# Binder variants against a bacterial response regulator

The target is a bacterial response regulator transcription factor.

Target sequence: MTTTPSDRIRLLIVDDHPIVRDGLVSILHEGEPDLEVVGEAGDGREAVEIWRTLRPSVTIMDLQLPGQTGVEAIKAIRREDPEAKILVLTTFDGDADIQRALEAGARGYLLKSVRRAILIEAVRAVDAGHRYLPPATAARLVEAMESERLTPRELDVLKLLAEGQRNREIADVLGLAEPTVKIHVNNLLRKLQAKDRTEAAVIALKRGLIHLGQ

Starting minibinder sequence: MSRSDLVGKDVTQIKPKKFGLLRLALVYVEGDPHLVVIFPDGEELYVDLTEEPKEEVERVERALR

Modelled complex:
């Protein structure tokens, strides 16, 4: 029995590395006659445009994309179609990355290190309307629950201090008084349980609260 | 797995805790520990922890009990 076009799981692959996309096409098609890669995108804006044209069954989305991030692409797609099925496949393993993707509406979250069998299983589960989250990835969310949340303003300050900016420079960029920035710095240091700004930046990178080169 | 997979099974749920826009809960299905992720739209994802390292399961239990 051959799979008809209406029975196929139509996949969009979003990743900024052509070699990764070629590998995913090969993996997804090997012995899986019902899986069909119908499109590819190399950045977040392109992903939304191609998704809109193709309306795939499942979008496999990397989070680290040039321009519009994967999380922003997820949000944009989900605003147009709340039923859109998006499976994250990424190198980002920070608890904040996982949380943001799930809150944006991702139906599953996988690391690129997963075996082919897990990728295929997740694609089929997401297509069937289920959510998919590996146990270790889910456990990362629980580890993060014990941490106090940063406010949006504290996160703004954290991003700038991780770039090496001093309080006065941060104040100028954000349109705040310097004493207000100092309060935000002290609060985020306490919430991250960091002894100084350097440690706060390290913790922030490890958890995915910020990313270098964004 | 989903809530529909639990029909007819013995389920014990610990009160969910908020985590941003998500809620997380510890649930025992036939005595086996599961982490439940509750999404903003109310959908639930049950993650079976039975085969995870005991230390990790115990950490989840401490956090969600």
């Amino acid at each position: 029995m051959t799979t008809t076009p209406s029975d196929r799981i139509r996949l969009l692959i979003v990743d900024d590395h052509p070699i990764v996309r070629d590998g995913l096409v090969s993996i997804l098609h090997e012995g899986e006659p019902d899986l069909e890669v119908v499109g590819e995108a190399g950045d977040g804006r392109e992903a939304v445009e191609i998704w809109r044209t193709l309306r795939p069954s499942v979008t496999i989305m990397d989070l680290q994309l040039p321009g519009q991030t994967g999380v922003e692409a997820i949000k944009a797609i989900r605003r147009e179609d709340p039923e859109a099925k998006i499976l994250v496949l990424t190198t980002f393993d920070g608890d904040a990355d996982i949380q943001r993707a799930l809150e944006a509406g991702a139906r599953g979250y996988l690391l690129k290190s997963v075996r082919r069998a897990i990728l295929i299983e997740a694609v089929r589960a997401v297509d069937a309307g289920h959510r998919y989250l590996p146990p270790a990835t889910a456990a990362r969310l629980v580890e993060a629950m014990e941490s106090e949340r940063l406010t949006p303003r504290e996160l703004d300050v954290l991003k700038l201090l991780a770039e090496g900016q001093r309080n006065r420079e941060i104040a100028d960029v954000l349109g705040l008084a310097e004493p207000t920035v100092k309060i935000h710095v002290n609060n985020l240091l306490r919430k991250l349980q960091a002894k100084d700004r350097t440690e706060a930046a390290v913790i922030a990178l490890k958890r995915g609260l910020i990313h270098l080169g964004q | 797995m989903s809530r529909s997979d639990l029909v007819g099974k013995d389920v014990t749920q610990i009160k969910p805790k908020k985590f941003g826009l998500l809620r997380l809960a510890l649930v025992y299905v036939e005595g086996d520990p599961h982490l439940v992720v509750i999404f903003p739209d109310g959908e639930e994802l049950y993650v079976d922890l039975t085969e995870e390292p005991k230390e990790e399961v115990e950490r989840v239990e401490r956090a969600l009990r």

All structures and binding outcomes here are computed rather than measured.

## Mutant 1

The variant with L to H at position 24 is predicted to bind about as well as the starting design. Histidine occupies this strand position against target L141, V142 and M145, as leucine does. Its ring may cover enough of this nonpolar patch to offset its greater polarity. The starting design remains the current lead.

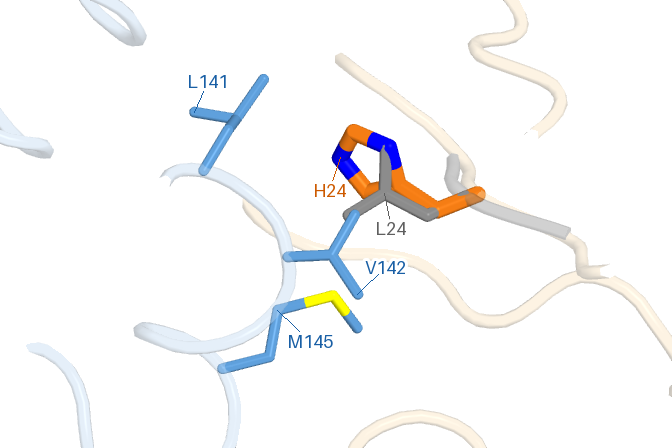
L to H at position 24, with the old side chain gray, the new one orange, and target L141, V142 and M145 blue. These views use one predicted model apiece and draw its polar contacts as dashes; only those that persist from model to model count as bonds in the text.

## Mutant 2

With K to G at position 18, D to N at 41 and E to K at 43, the binder is expected to bind far less avidly. In the current lead, D41 forms a salt bridge with target R131, E43 pairs with target R107 and R131, and K18 grazes target M145. The mutant cannot be placed reliably. Removing both acids near the arginines could be costly, as could a flexible glycine in a strand.

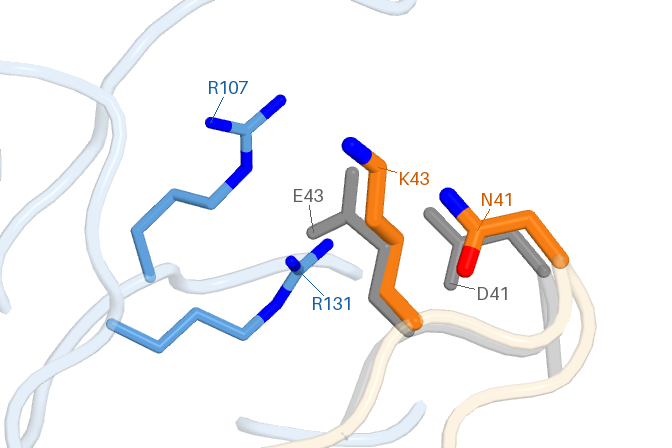
E to K at position 43 and D to N at 41, with target R107 and R131.

## Mutant 3

In this binder, L to V at position 21 with E to L at 43 sharply reduces predicted binding. Valine preserves the loop's contact and backbone hydrogen bond with target E103. Leucine at 43 rests against target R131 but gives up the salt bridges to it and R107. Either those losses or valine's branched shape in the loop might matter, and this mutant cannot separate them.

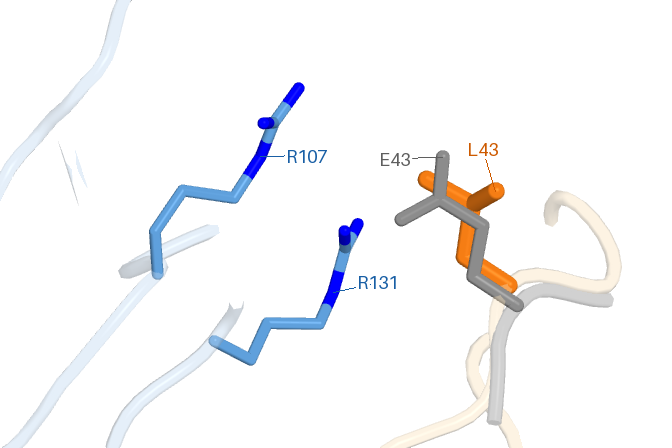
E to L at position 43, with target R107 and R131.

## Mutant 4

The variant with L to Y at position 22, V to A at 37 and D to R at 41 is modelled as a far weaker binder than the current lead. Beforehand, L22 lies against target L102 and E103, while V37 only brushes target L133 and L141. No dependable bound arrangement emerges. Repulsion between the new arginine and target R131 is plausible, though either strand edit could contribute.

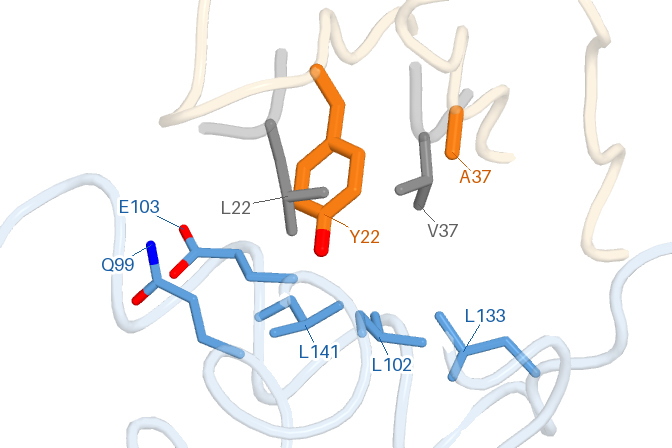
L to Y at position 22 and V to A at 37, with target Q99, L102, E103, L133 and L141.

## Mutant 5

With F to I at position 19, the binder is predicted to bind more avidly. This strand residue keeps target Q99, A144 and M145 but loses L141. On the binder's helix, V60 gains target A139 and R59 stops packing against target E143. The smaller side chain may let the surfaces settle differently, though the contacts offer no clear explanation. This mutant becomes the current lead.

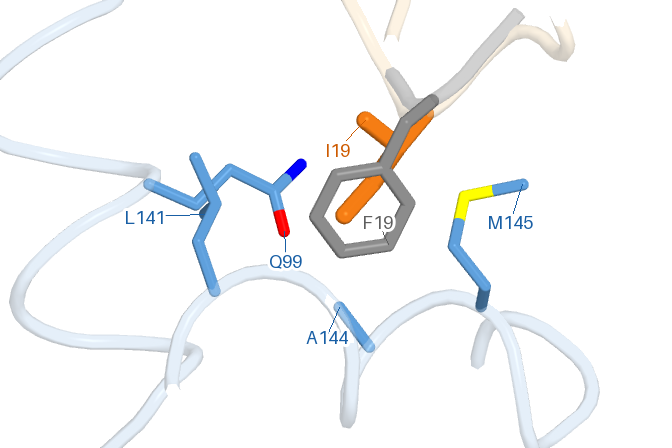
F to I at position 19, with target Q99, L141, A144 and M145.

## Mutant 6

Changing L to F at position 35 reduces predicted binding. From its strand, leucine meets target A138 and V142, and phenylalanine also reaches L141. However, binder L24 loses target V142 and binder V60 loses target A139. The ring seems to gain its reach by displacing neighbouring packing.

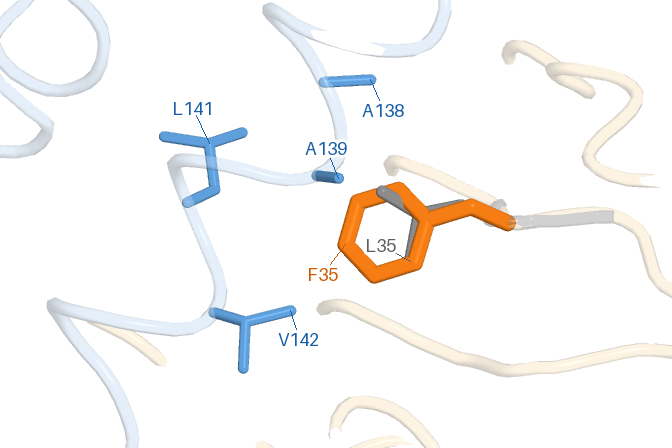
L to F at position 35, with target A138, A139, L141 and V142.

## Mutant 7

The variant with I to T at position 19 and F to E at 39 is computed to be a much weaker binder. Threonine hydrogen-bonds to target Q99 but loses A144. Glutamate leaves target L102 and forms a salt bridge with R131, while binder E43 loses its own bridge to that arginine. The new polar interactions probably fail to repay the lost nonpolar packing and the cost of shedding water.

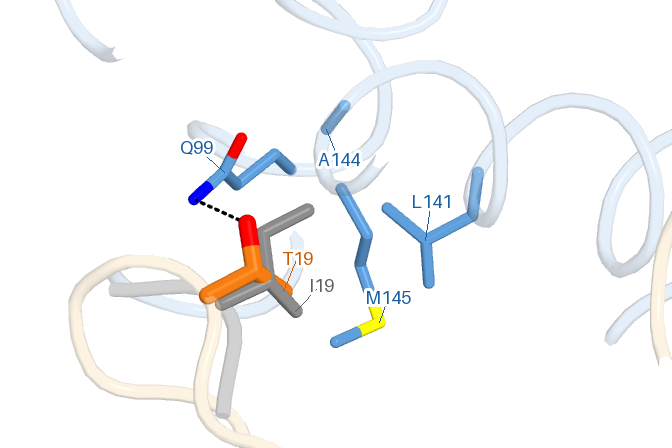
I to T at position 19, with target Q99, L141, A144 and M145.

## Mutant 8

With G to Q at position 20 and L to K at 21, the binder is expected to bind less avidly. Where glycine makes little contact, glutamine hydrogen-bonds to target Q99 and meets R149. Lysine retains leucine's interactions with target E103. Meanwhile, binder I19 loses target Q99 and binder L24 loses target M145. The loop may depend on glycine's backbone freedom or leucine's nonpolar shape.

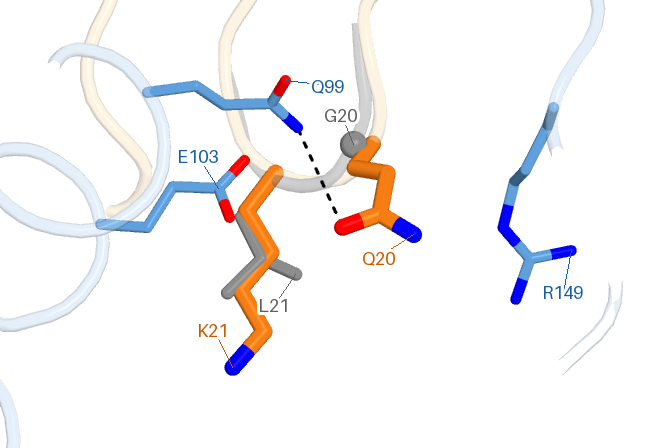
G to Q at position 20 and L to K at 21, with target Q99, E103 and R149.

## Mutant 9

In this binder, F to A at position 39 with D to E at 48 lowers modelled binding. Phenylalanine spans target L102 and R131 from its strand, whereas alanine scarcely reaches R131. Either acid at 48 only skims target P135. The missing ring is the likelier cause, although it is not tested alone.

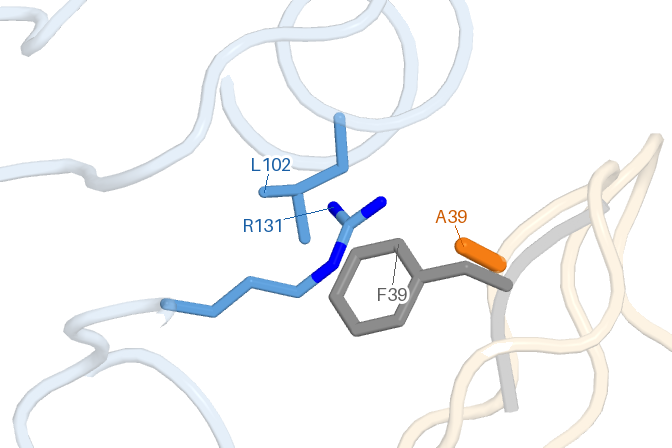
F to A at position 39, with target L102 and R131.

## Mutant 10

The variant with E to L at position 52 and A to I at 63 is predicted to be a stronger binder than the current lead. Leucine extends the loop's contact from target P135 to A136. On the helix, isoleucine settles against target V142, M145 and E146, a surface alanine hardly reaches. Both edits plausibly bury more nonpolar surface, and both pass into the new current lead.

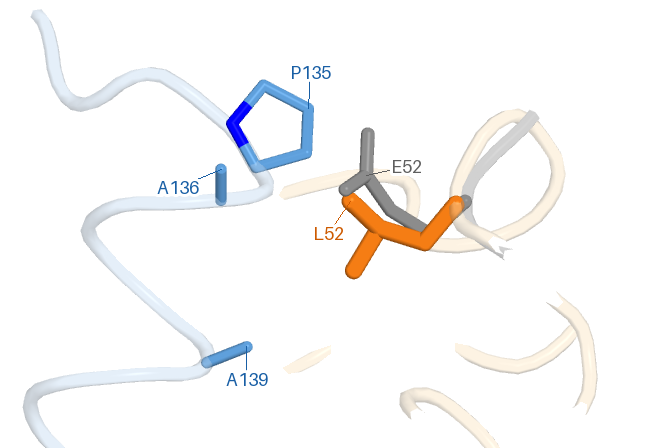
E to L at position 52, with target P135, A136 and A139.

## Mutant 11

With F to K at position 39 and L to Y at 52, the binder is expected to bind far less avidly. Its placement is too uncertain to read new contacts. Lysine would replace the ring against target L102 and R131 with a positive charge beside that arginine. Tyrosine might also fit poorly where leucine meets target P135 and A136.

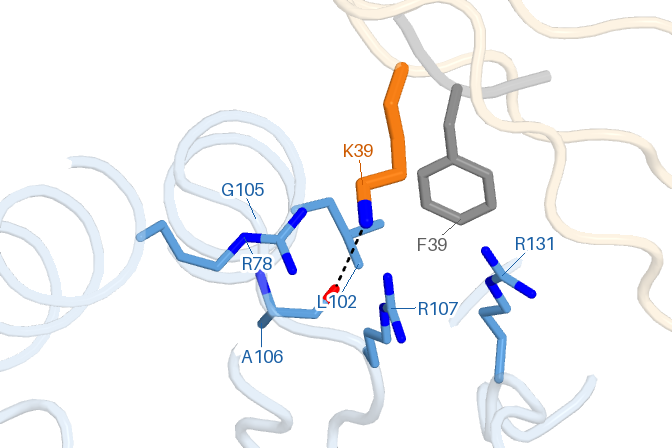
F to K at position 39, with target R78, L102, G105, A106, R107 and R131.

## Mutant 12

In the current lead, now carrying L52 and I63, L to F at position 35 reduces predicted binding. The ring keeps target A138 but trades V142 for A139. Binder V60 loses target A139, and binder L64 loses target V142. As in mutant 6, aromatic bulk here appears to disturb the surrounding fit.

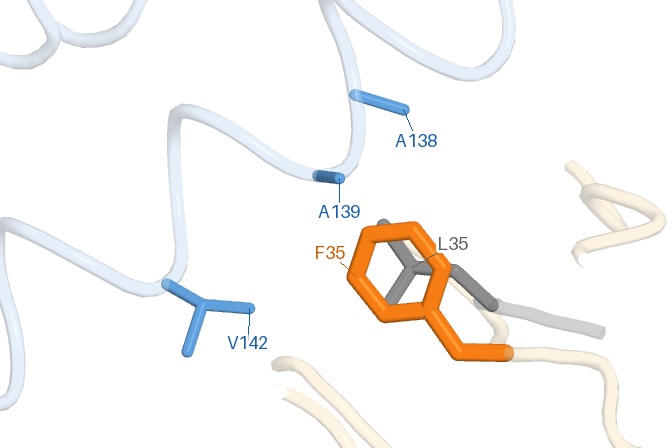
L to F at position 35, with target A138, A139 and V142.

## Mutant 13

The variant with L to Y at position 22, E to P at 43 and L to Y at 45 is modelled as a far weaker binder. The tyrosines keep the leucines' partners, adding target Q99 and Y132 respectively. Proline loses the salt bridges to target R107 and R131 and, lacking a backbone NH, may distort its strand. Crowding by the tyrosines is also possible.

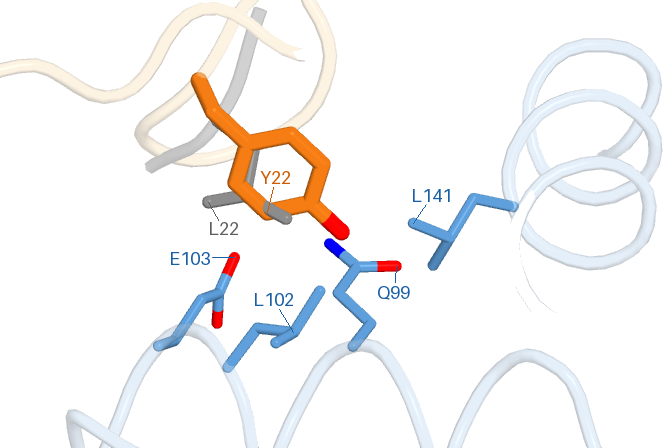
L to Y at position 22, with target Q99, L102, E103 and L141.

## Mutant 14

With L to I at position 35, the binder is predicted to bind much as before. Both isomers sit against target A138 and V142, suggesting that this site accepts different branching more readily than extra bulk. The current lead keeps leucine.

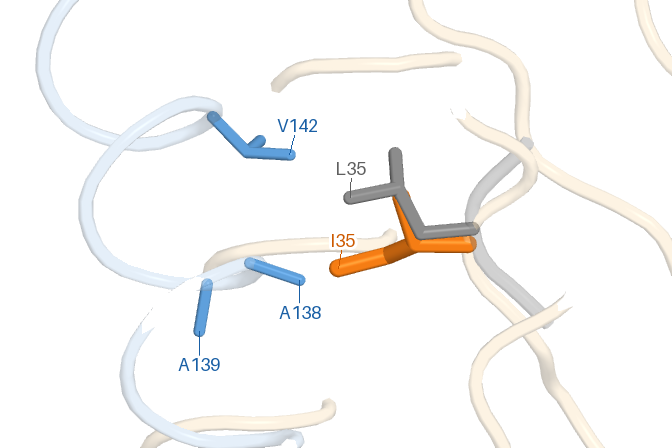
L to I at position 35, with target A138, A139 and V142.

## Mutant 15

Combining V to I at position 47, L to Y at 49 and I to V at 63 leaves computed binding about the same. Strand position 47 keeps target P135 and exchanges A138 for L133, while loop position 49 stays at the fringe. Valine at 63 still reaches target V142, M145 and E146, so coverage seems largely preserved. None of these edits is carried forward.

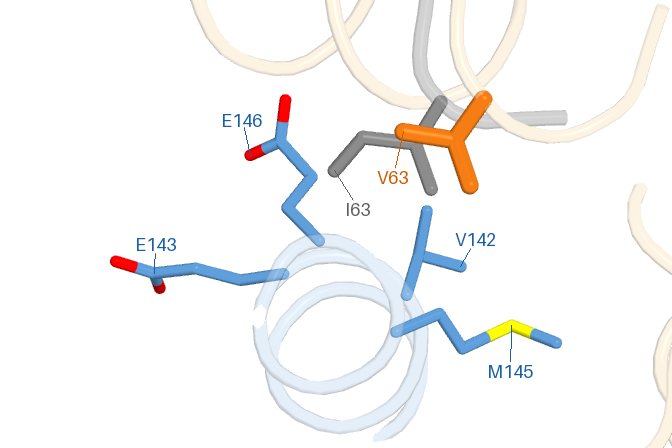
I to V at position 63, with target V142, E143, M145 and E146.

## Mutant 16

The variant with I to F at position 19, V to A at 27 and L to I at 35 is predicted to be a stronger binder than the current lead. Phenylalanine meets target Q99, A144 and M145, as isoleucine does. Strand position 27 has no lasting target contact in either form, and binder I35 adds target A139.

The contacts do not readily explain the gain. Alone, isoleucine is preferred at 19 in mutant 5 and neutral at 35 in mutant 14, so an indirect effect of A27 or a combined change in fit is possible. All three edits enter the current lead.

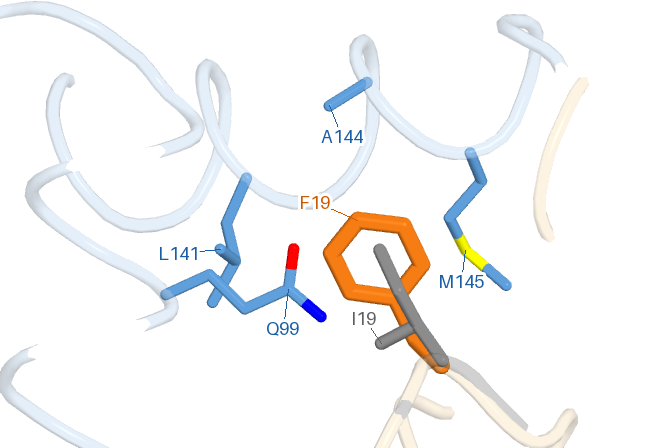
I to F at position 19, with target Q99, L141, A144 and M145.

## Mutant 17

With E to K at position 43 and L to I at 45, the binder is expected to bind about as before. Lysine loses the salt bridges to target R107 and R131, yet still lies against R131 despite their like charges. Isoleucine keeps target R131 and trades L133 for Y132. The E43 bridges thus look dispensable here, and their loss alone may not explain mutants 2, 3 and 13. The current lead is unchanged.

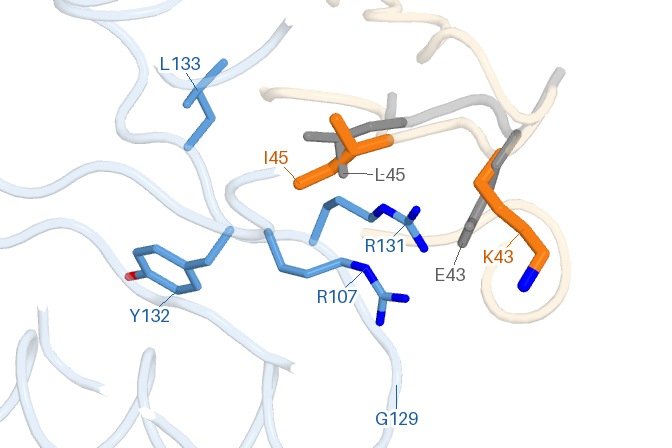
E to K at position 43 and L to I at 45, with target R107, G129, R131, Y132 and L133.

## The final design and what the target favors

Mutant 16 is the best design overall, with a confidently modelled interface and far better predicted binding than the start. Its net edits are V to A at position 27, L to I at 35, E to L at 52 and A to I at 63.

Final sequence: MSRSDLVGKDVTQIKPKKFGLLRLALAYVEGDPHIVVIFPDGEELYVDLTELPKEEVERVERILR

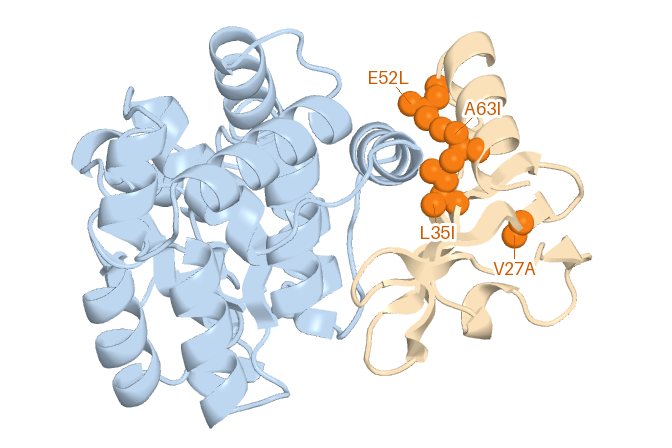
The final complex, with the target pale blue, the binder pale orange and side chains that differ from the start as orange spheres.

The predictions favor well-fitted nonpolar coverage of the target from P135 to M145. On the binder, that means phenylalanine or isoleucine at 19, depending on context, leucine or isoleucine at 35, and leucine at 52 together with a branched nonpolar residue at 63. Position 24 accepts leucine or histidine.

Near target L102, E103 and R131, they favor keeping binder G20, L21, L22, the ring of F39 and the acid D41, although this evidence comes from combined edits. The charge at 43 appears more negotiable. They disfavor phenylalanine at 35 and combinations that put a small or charged residue at 39, tyrosine at 22 or proline at 43, even when new contacts appear.